# A nanobody against the toxin RelE

A phenylalanine on a loop, flanked by lysines and arginines, marks this site on the target, the addiction module toxin RelE from the Terrabacteria group. The binder is a nanobody. All structures and outcomes here are computed predictions, not laboratory measurements.

Target sequence, possibly a single domain: MSVTFGKRGCEALLRKHPGLKARVAAAVESQIAHGLFKSKFATTERWEGQPIWECRVNEASAGSVRAAFSVRDGTAAVIYLSPTLQKRAFTAELNRFLRRRP

Starting nanobody: QVQLVETGGGLVQPGGSLRLSCTASGYTIRDYTSNWVRQAPGKGLEWLSGIHPGRGTTHYVDSVKGRFTISRDNAKNTLYLQMNSLQPDDTAVYFCARDHDDDYDDDQKKYWGQGTQVTVSS

Predicted starting complex, target first:
Amino acid sequence: MSVTFGKRGCEALLRKHPGLKARVAAAVESQIAHGLFKSKFATTERWEGQPIWECRVNEASAGSVRAAFSVRDGTAAVIYLSPTLQKRAFTAELNRFLRRRP
Amino acid sequence: QVQLVETGGGLVQPGGSLRLSCTASGYTIRDYTSNWVRQAPGKGLEWLSGIHPGRGTTHYVDSVKGRFTISRDNAKNTLYLQMNSLQPDDTAVYFCARDHDDDYDDDQKKYWGQGTQVTVSS
């Protein structure tokens, strides 16, 4: 299983919290290994034609964060990371992020 | 109390069709995300399809796109999975599931049914 991180949505938080990348990768791998049955859809929007999932991740420096990711052909792409934990607020942030072009 | 009951499984020949039903009680089905998940013999759980609350945006795993259709009848509080062009590797126990309300709930898996068997064989 390969886990990639989108620069625009992830880099700021990953740079601030050095241990976060490994914790997010492990959490996403675990969700996929268990059939995504504990994951929720993050939004009704799609990433490259695929649904976007979310999970919560804990890390010593960052505390709790939410991760938005998609899955395709054994590869997971983490699209967006945020310390926003309330689901509606996270989804709103994610939708604004998805609508903005780089 | 929340209950989900799957029906409609059975034995079908390759190329055949089945419609699975999942009747929900103890909550309003249109207010939550609903999913279909399956478990083939000796394999782990595989997510197949989901339908969002309200307007009901749908998603599918690639292997079933074009063959399976998720839908919901809010008046009957029932979720459906129409399965067409069934193949032997679709043989599995099929479960419907409701998403949980809170990431902190230790009982996150308690909102799904007992499952219904689908067997695709010549």

Numbering runs sequentially along each chain, without an antibody scheme. At the start, target Phe41 is surrounded by binder Thr33 in CDR1, Trp47 in the framework, and His52 and His59 in CDR2. CDR2 also meets target Thr44 and Arg46, while the acidic CDR3 reaches target Lys40, Arg56 and Arg66.

Each mutant is made from, and compared with, the reference: the best design so far, initially the starting nanobody. Swaps always refer to binder residues.

## CDR2 and CDR3 along the Phe41 loop

What does H59W do in CDR2?

Result: Predicted binding is greatly reduced. Binder His59 rests against target Phe41, Arg46 and Pro51 and hydrogen-bonds to Arg46. The mutant has no reliable pose, perhaps because tryptophan is too large for that space.

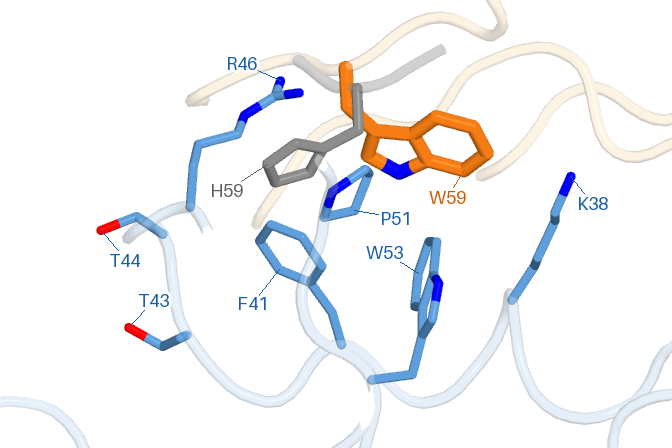
H59W near target Phe41, Arg46 and Pro51, with the old side chain gray, the new one orange and target residues blue. These views use one predicted model apiece and draw its polar contacts as dashes; some don't hold up in repeat predictions, and the text doesn't count them.

How does D99Y fare in CDR3?

Result: It comes out far behind in the prediction. Binder Asp99 lies against target Lys40, and with tyrosine the placement becomes uncertain. A bulky neutral ring may suit this basic patch less than a small acid.

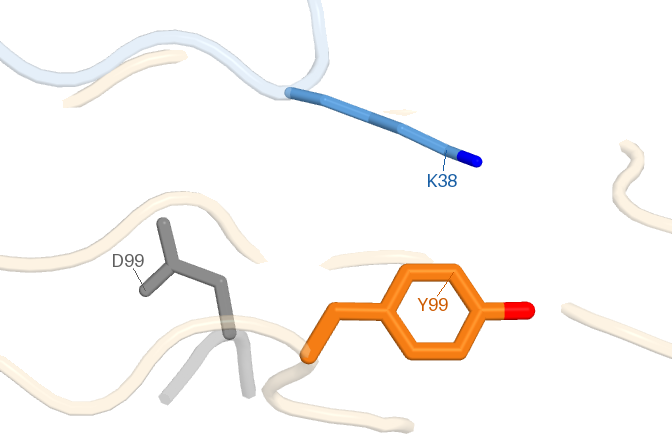
D99Y near target Lys38, with the old binder laid onto the new pose.

What follows from H100D+K109F, both in CDR3?

Result: The pair is expected to hurt badly. Binder His100 hydrogen-bonds through its backbone to target Lys40, while binder Lys109 has no steady partner. The mutant cannot be placed confidently, and neither swap can be blamed alone.

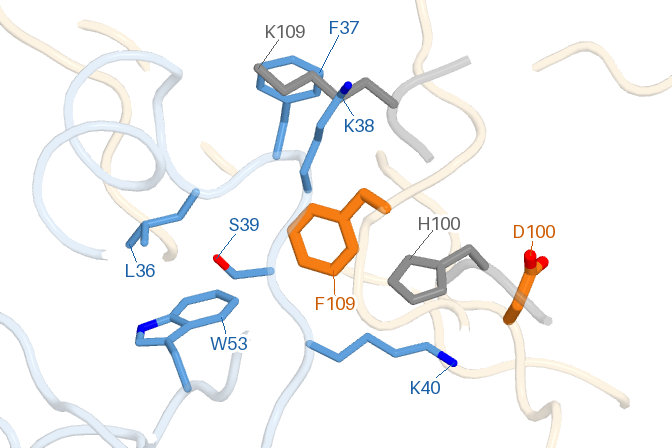
H100D+K109F near target Phe37, Lys38 and Lys40, with the old binder overlaid on the new pose.

And T57R+H100Y, which spans CDR2 and CDR3?

Result: Predicted binding is sharply reduced. In the reference, binder Thr57 touches target Thr44 and binder His100 bonds to target Lys40, but the mutant has no dependable pose. Added bulk or positive charge could be responsible.

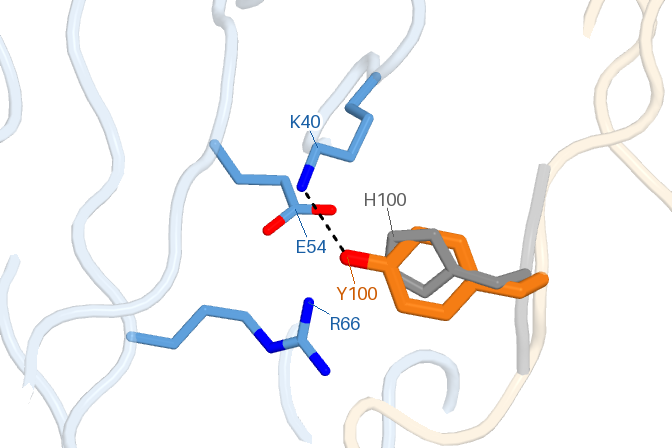
H100Y near target Lys40, Glu54 and Arg66, with the old binder laid onto the new pose.

## CDR2 beside Thr44 and Arg46

What is the effect of T57P?

Result: It comes out ahead in the prediction and becomes the reference. Proline keeps threonine's contact with target Thr44, the pose shifts, and binder Trp47 gains a backbone-to-backbone hydrogen bond with target Gly35. Proline restricts the backbone and may hold CDR2 in a useful shape.

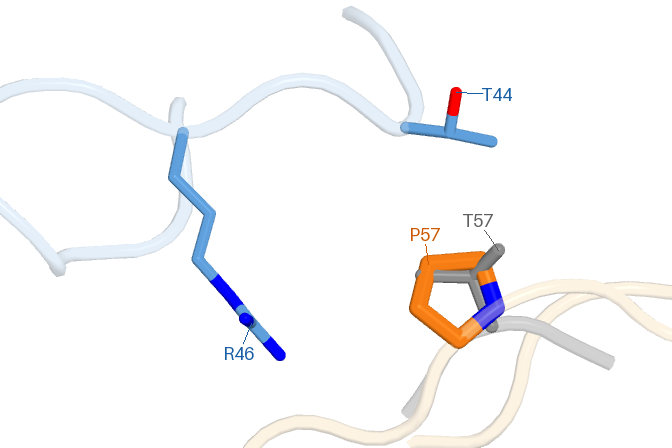
T57P beside target Thr44 and Arg46.

How does H52Q+P57Y compare?

Result: This mutant falls far behind in the prediction. Binder His52 and Pro57 both lean on target Thr44, and His52 also meets target Phe41. Replacing both leaves no trustworthy pose, and their effects cannot be separated.

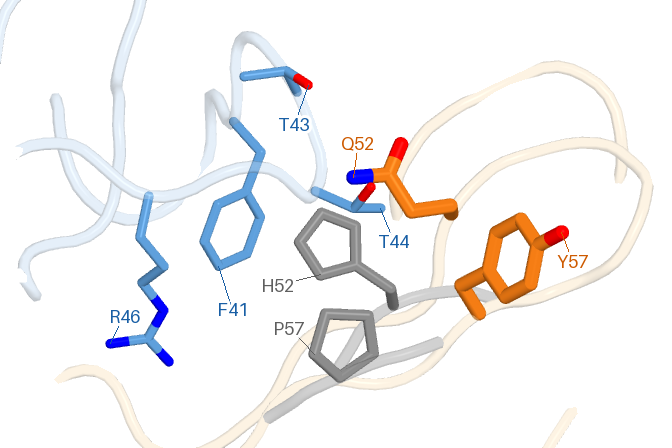
H52Q+P57Y near target Phe41, Thr43, Thr44 and Arg46.

What about H52N alone?

Result: The swap is expected to hurt greatly, and the binder's position becomes uncertain. Asparagine is small and polar, so it probably covers target Phe41 and Thr44 less well than the histidine ring.

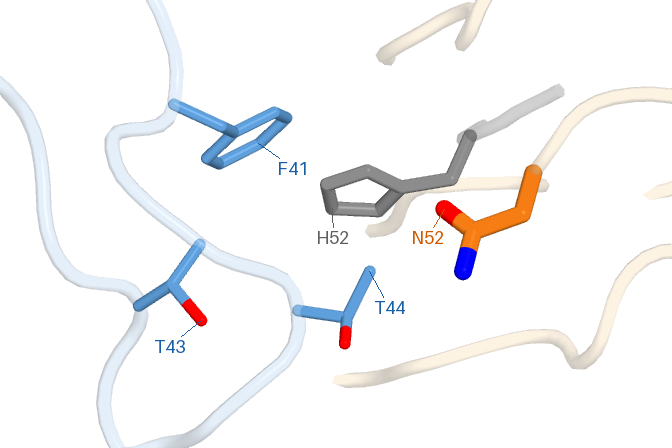
H52N beside target Phe41, Thr43 and Thr44.

Where does H59Y land?

Result: It lands far behind in the prediction, without a credible pose. Tyrosine, like tryptophan, is larger than histidine and may not fit among target Phe41, Arg46 and Pro51.

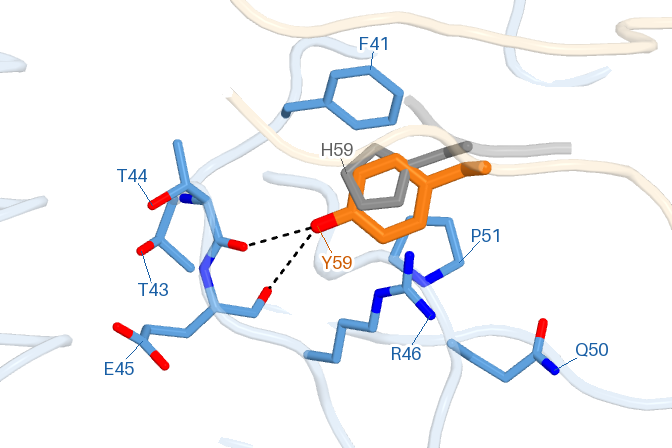
H59Y among target Phe41, Arg46 and Pro51.

## Around Phe37, Lys40 and Phe41

What does K110H do near the end of CDR3?

Result: Predicted binding is reduced. Histidine still touches target Phe37 and Lys38 but lacks lysine's hydrogen bond to the Phe37 backbone, plausibly for want of reach. The bond between binder Trp47 and target Gly35 also disappears.

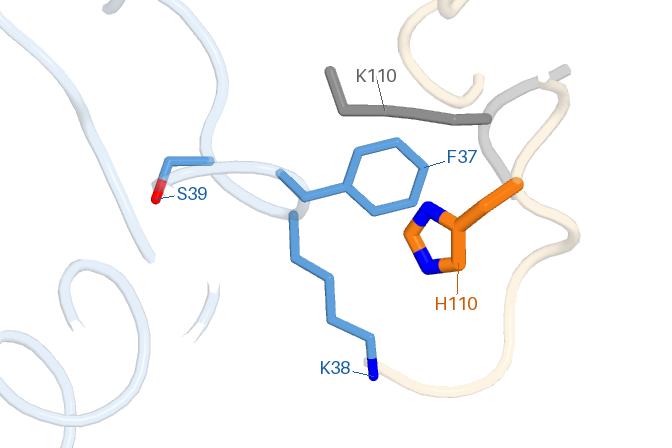
K110H beside target Phe37, Lys38 and Ser39.

How does N35V+H59M fare across CDR1 and CDR2?

Result: The combination is expected to hurt severely. Binder Asn35 only grazes target Phe41, whereas binder His59 sits against it and bonds to target Arg46. No reliable pose emerges, and either swap could be the cause.

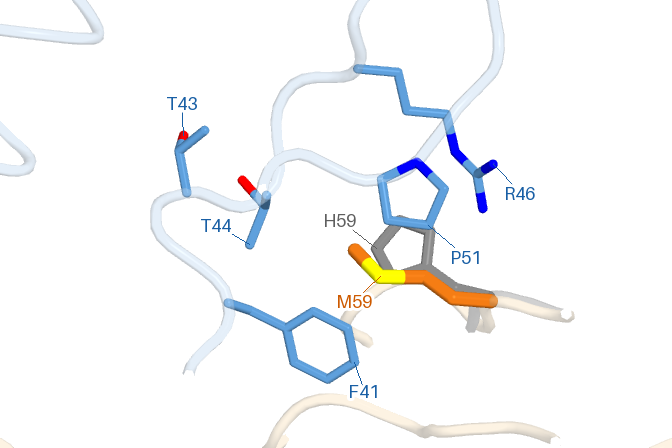
H59M near target Phe41, Arg46 and Pro51.

What happens with N35W?

Result: Predicted binding is greatly reduced, and the mutant cannot be placed with confidence. Asparagine's faint contact with target Phe41 explains little, though there may be no room here for tryptophan.

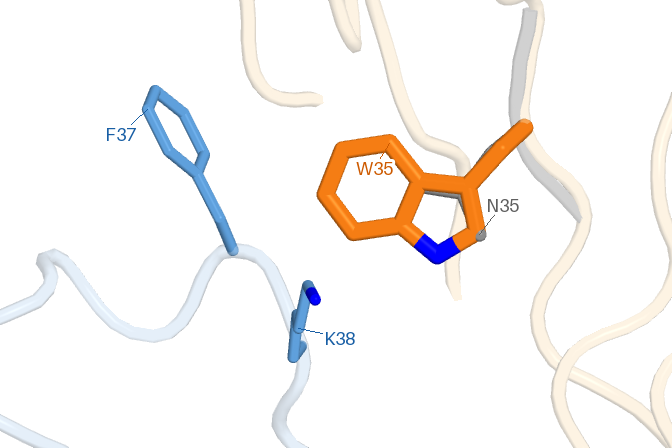
N35W near target Phe37 and Lys38, with the old binder overlaid on the new pose.

And G50L, at the start of CDR2?

Result: It comes out far behind in the prediction, with an unsettled pose. Binder Gly50 just brushes target Phe41, and its lack of a side chain may leave space that the ring needs.

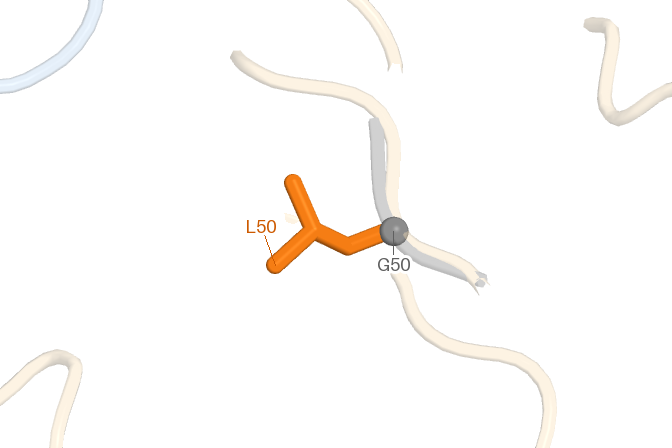
G50L with the old binder laid onto the new pose and no target residue close enough to draw.

What does P57Q+D102W do to the reference?

Result: Predicted binding is steeply reduced. The pair removes the proline against target Thr44 and a CDR3 acid that skims target Lys40 and Lys87. Lost rigidity, lost charge or added bulk might matter, but the pose is too uncertain to tell.

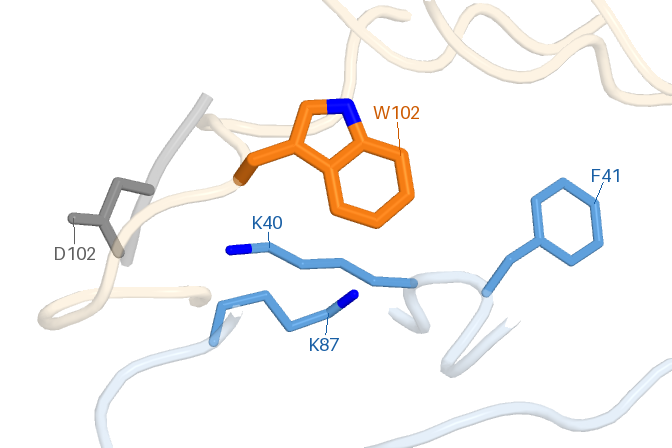
D102W near target Lys40, Phe41 and Lys87.

## The CDR2 face from Phe41 to Arg46

How does H52M+D106N compare?

Result: Predicted binding is improved, and both swaps join the reference. Binder Met52 keeps histidine's contacts with target Phe41 and Thr44 and adds Thr43. In CDR3, Asn106 hardly reaches target Arg56, like the aspartate before it.

Elsewhere, binder Asp103 gains hydrogen bonds with target Gln86 and the Lys87 backbone, while binder Leu45 and Trp47 lose their links to target Phe37 and Gly35, respectively. Flexible, nonpolar methionine may fit the ring and threonine methyl groups well, but neither swap is tested alone.

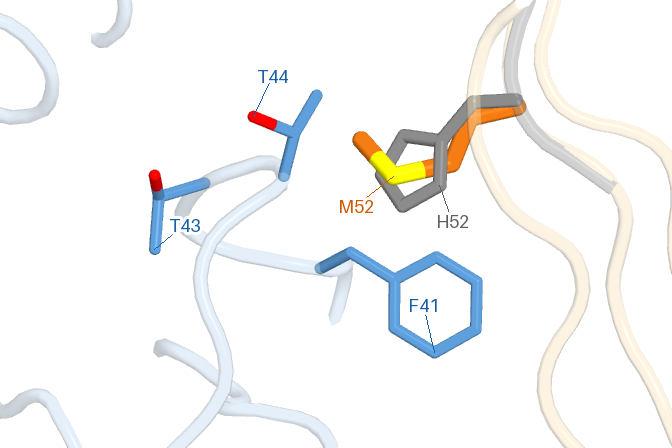
H52M beside target Phe41, Thr43 and Thr44.

What follows from G50N+H59Q?

Result: The mutant ends up far behind in the prediction and has no dependable pose. It adds a side chain near target Phe41 and removes the ring lying against target Phe41, Arg46 and Pro51. Either change could spoil the fit.

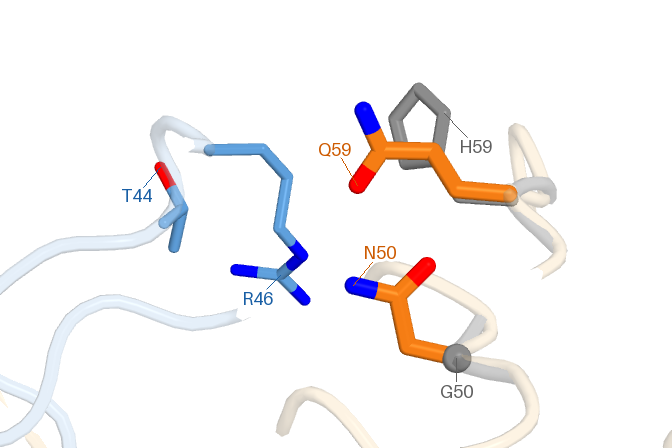
G50N+H59Q with target Thr44 and Arg46, and the old binder overlaid on the new pose.

What is the effect of P57I?

Result: It is expected to hurt. Isoleucine still touches target Thr44, but binder Lys65 now approaches the like-charged target Arg46. Binder Asp103 also loses its packing against target Gln86 and a hydrogen bond to the Lys87 backbone. This suggests that proline contributes through loop shape more than through nonpolar contact.

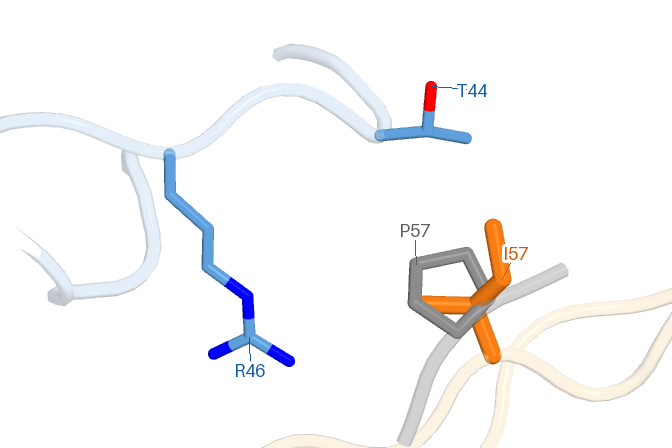
P57I beside target Thr44 and Arg46.

## CDR3 and the basic surface

Where does D99S land?

Result: It lands far behind in the prediction. Serine still touches target Lys40, but the pose shifts. Despite some new packing by the framework, binder Thr58 loses its backbone bond to target Arg46, binder Lys65 nears that arginine, and binder His100 stops resting against Lys40. As with tyrosine here, losing the negative charge may be the cause.

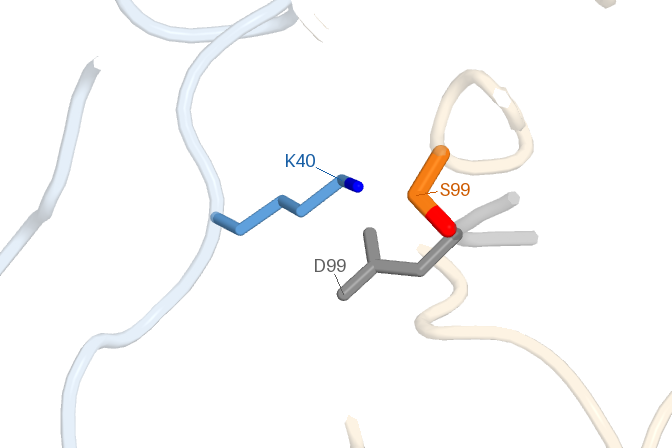
D99S beside target Lys40.

How does H100D fare alone?

Result: It comes out ahead in the prediction and is carried forward. A salt bridge to target Lys40 replaces histidine's backbone bond and packing, a likely source of the gain. Binder Leu45 and Trp47 regain their links to target Phe37 and Gly35. Binder Asp99 stops touching Lys40, and binder Lys110 moves its packing from target Phe37 to Lys38.

The earlier outcome of H100D+K109F may therefore reflect K109F, although the reference has also changed since then.

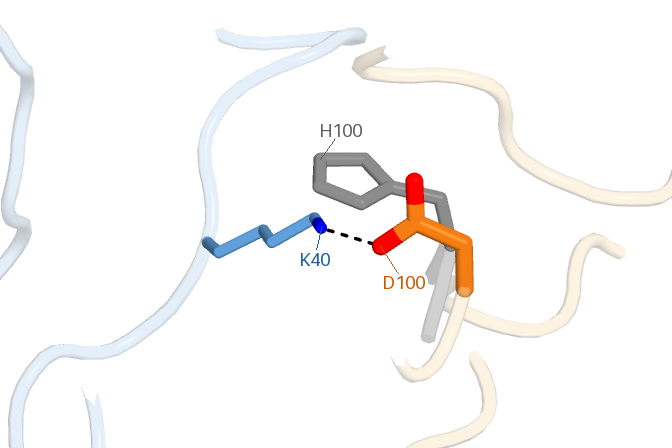
H100D beside target Lys40.

What does D103E+K110R do?

Result: Predicted binding is essentially unchanged, so the reference stays. Binder Glu103 keeps aspartate's salt bridge to target Arg88 and its bonds to the Lys87 and Arg88 backbone, trading a hydrogen bond with target Gln86 for one with Arg66. Binder Arg110 keeps lysine's contacts with target Lys38 and Ser39 and adds a bond to the Phe37 backbone. Both swaps preserve charge, which may explain the tie.

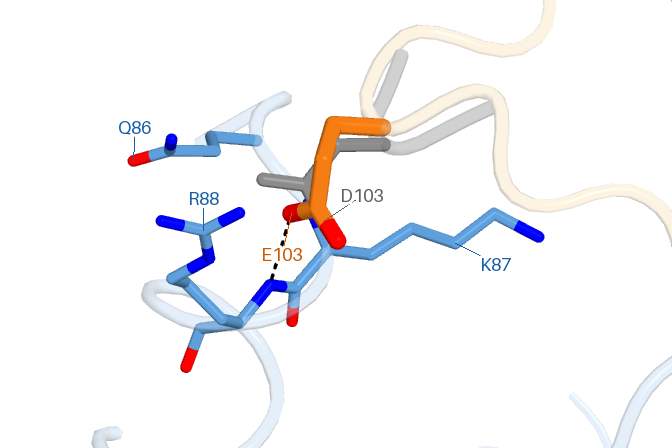
D103E beside target Gln86, Lys87 and Arg88.

## The whole interface

The best design carries H52M+T57P+H100D+D106N. It comes out far ahead of the start in the prediction, with a confidently modelled interface.

Final nanobody: QVQLVETGGGLVQPGGSLRLSCTASGYTIRDYTSNWVRQAPGKGLEWLSGIMPGRGPTHYVDSVKGRFTISRDNAKNTLYLQMNSLQPDDTAVYFCARDDDDDYDNDQKKYWGQGTQVTVSS

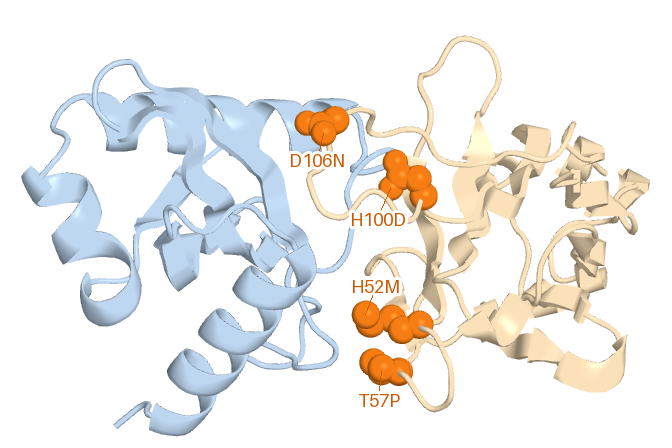
The final complex, with the target pale blue, the binder pale orange and side chains that differ from the start as orange spheres.

The predictions favor a close fit around target Phe41, supplied by binder Thr33, Trp47, Met52 and His59. Methionine suits position 52, though its evidence is shared with D106N. Beside target Thr44, proline at binder position 57 is preferred to threonine or isoleucine. Framework Leu45 and Trp112 add nonpolar cover for target Phe37.

Across the basic surface, the predictions favor acids in CDR3: binder Asp100 for target Lys40, binder Asp105 for target Lys40 and Arg66, and binder Asp103 for target Arg88, with binder Asp99 retained. Binder position 110 appears to need a long, basic side chain that reaches the target backbone. Glutamate at 103 and arginine at 110 are tolerated together.

The swaps to avoid, by these predictions, are larger aromatics at 59, bulky side chains at 35 and 50, asparagine at 52, histidine at 110 and loss of the acid at 99. Even a position that scarcely touches the target may have little room for change.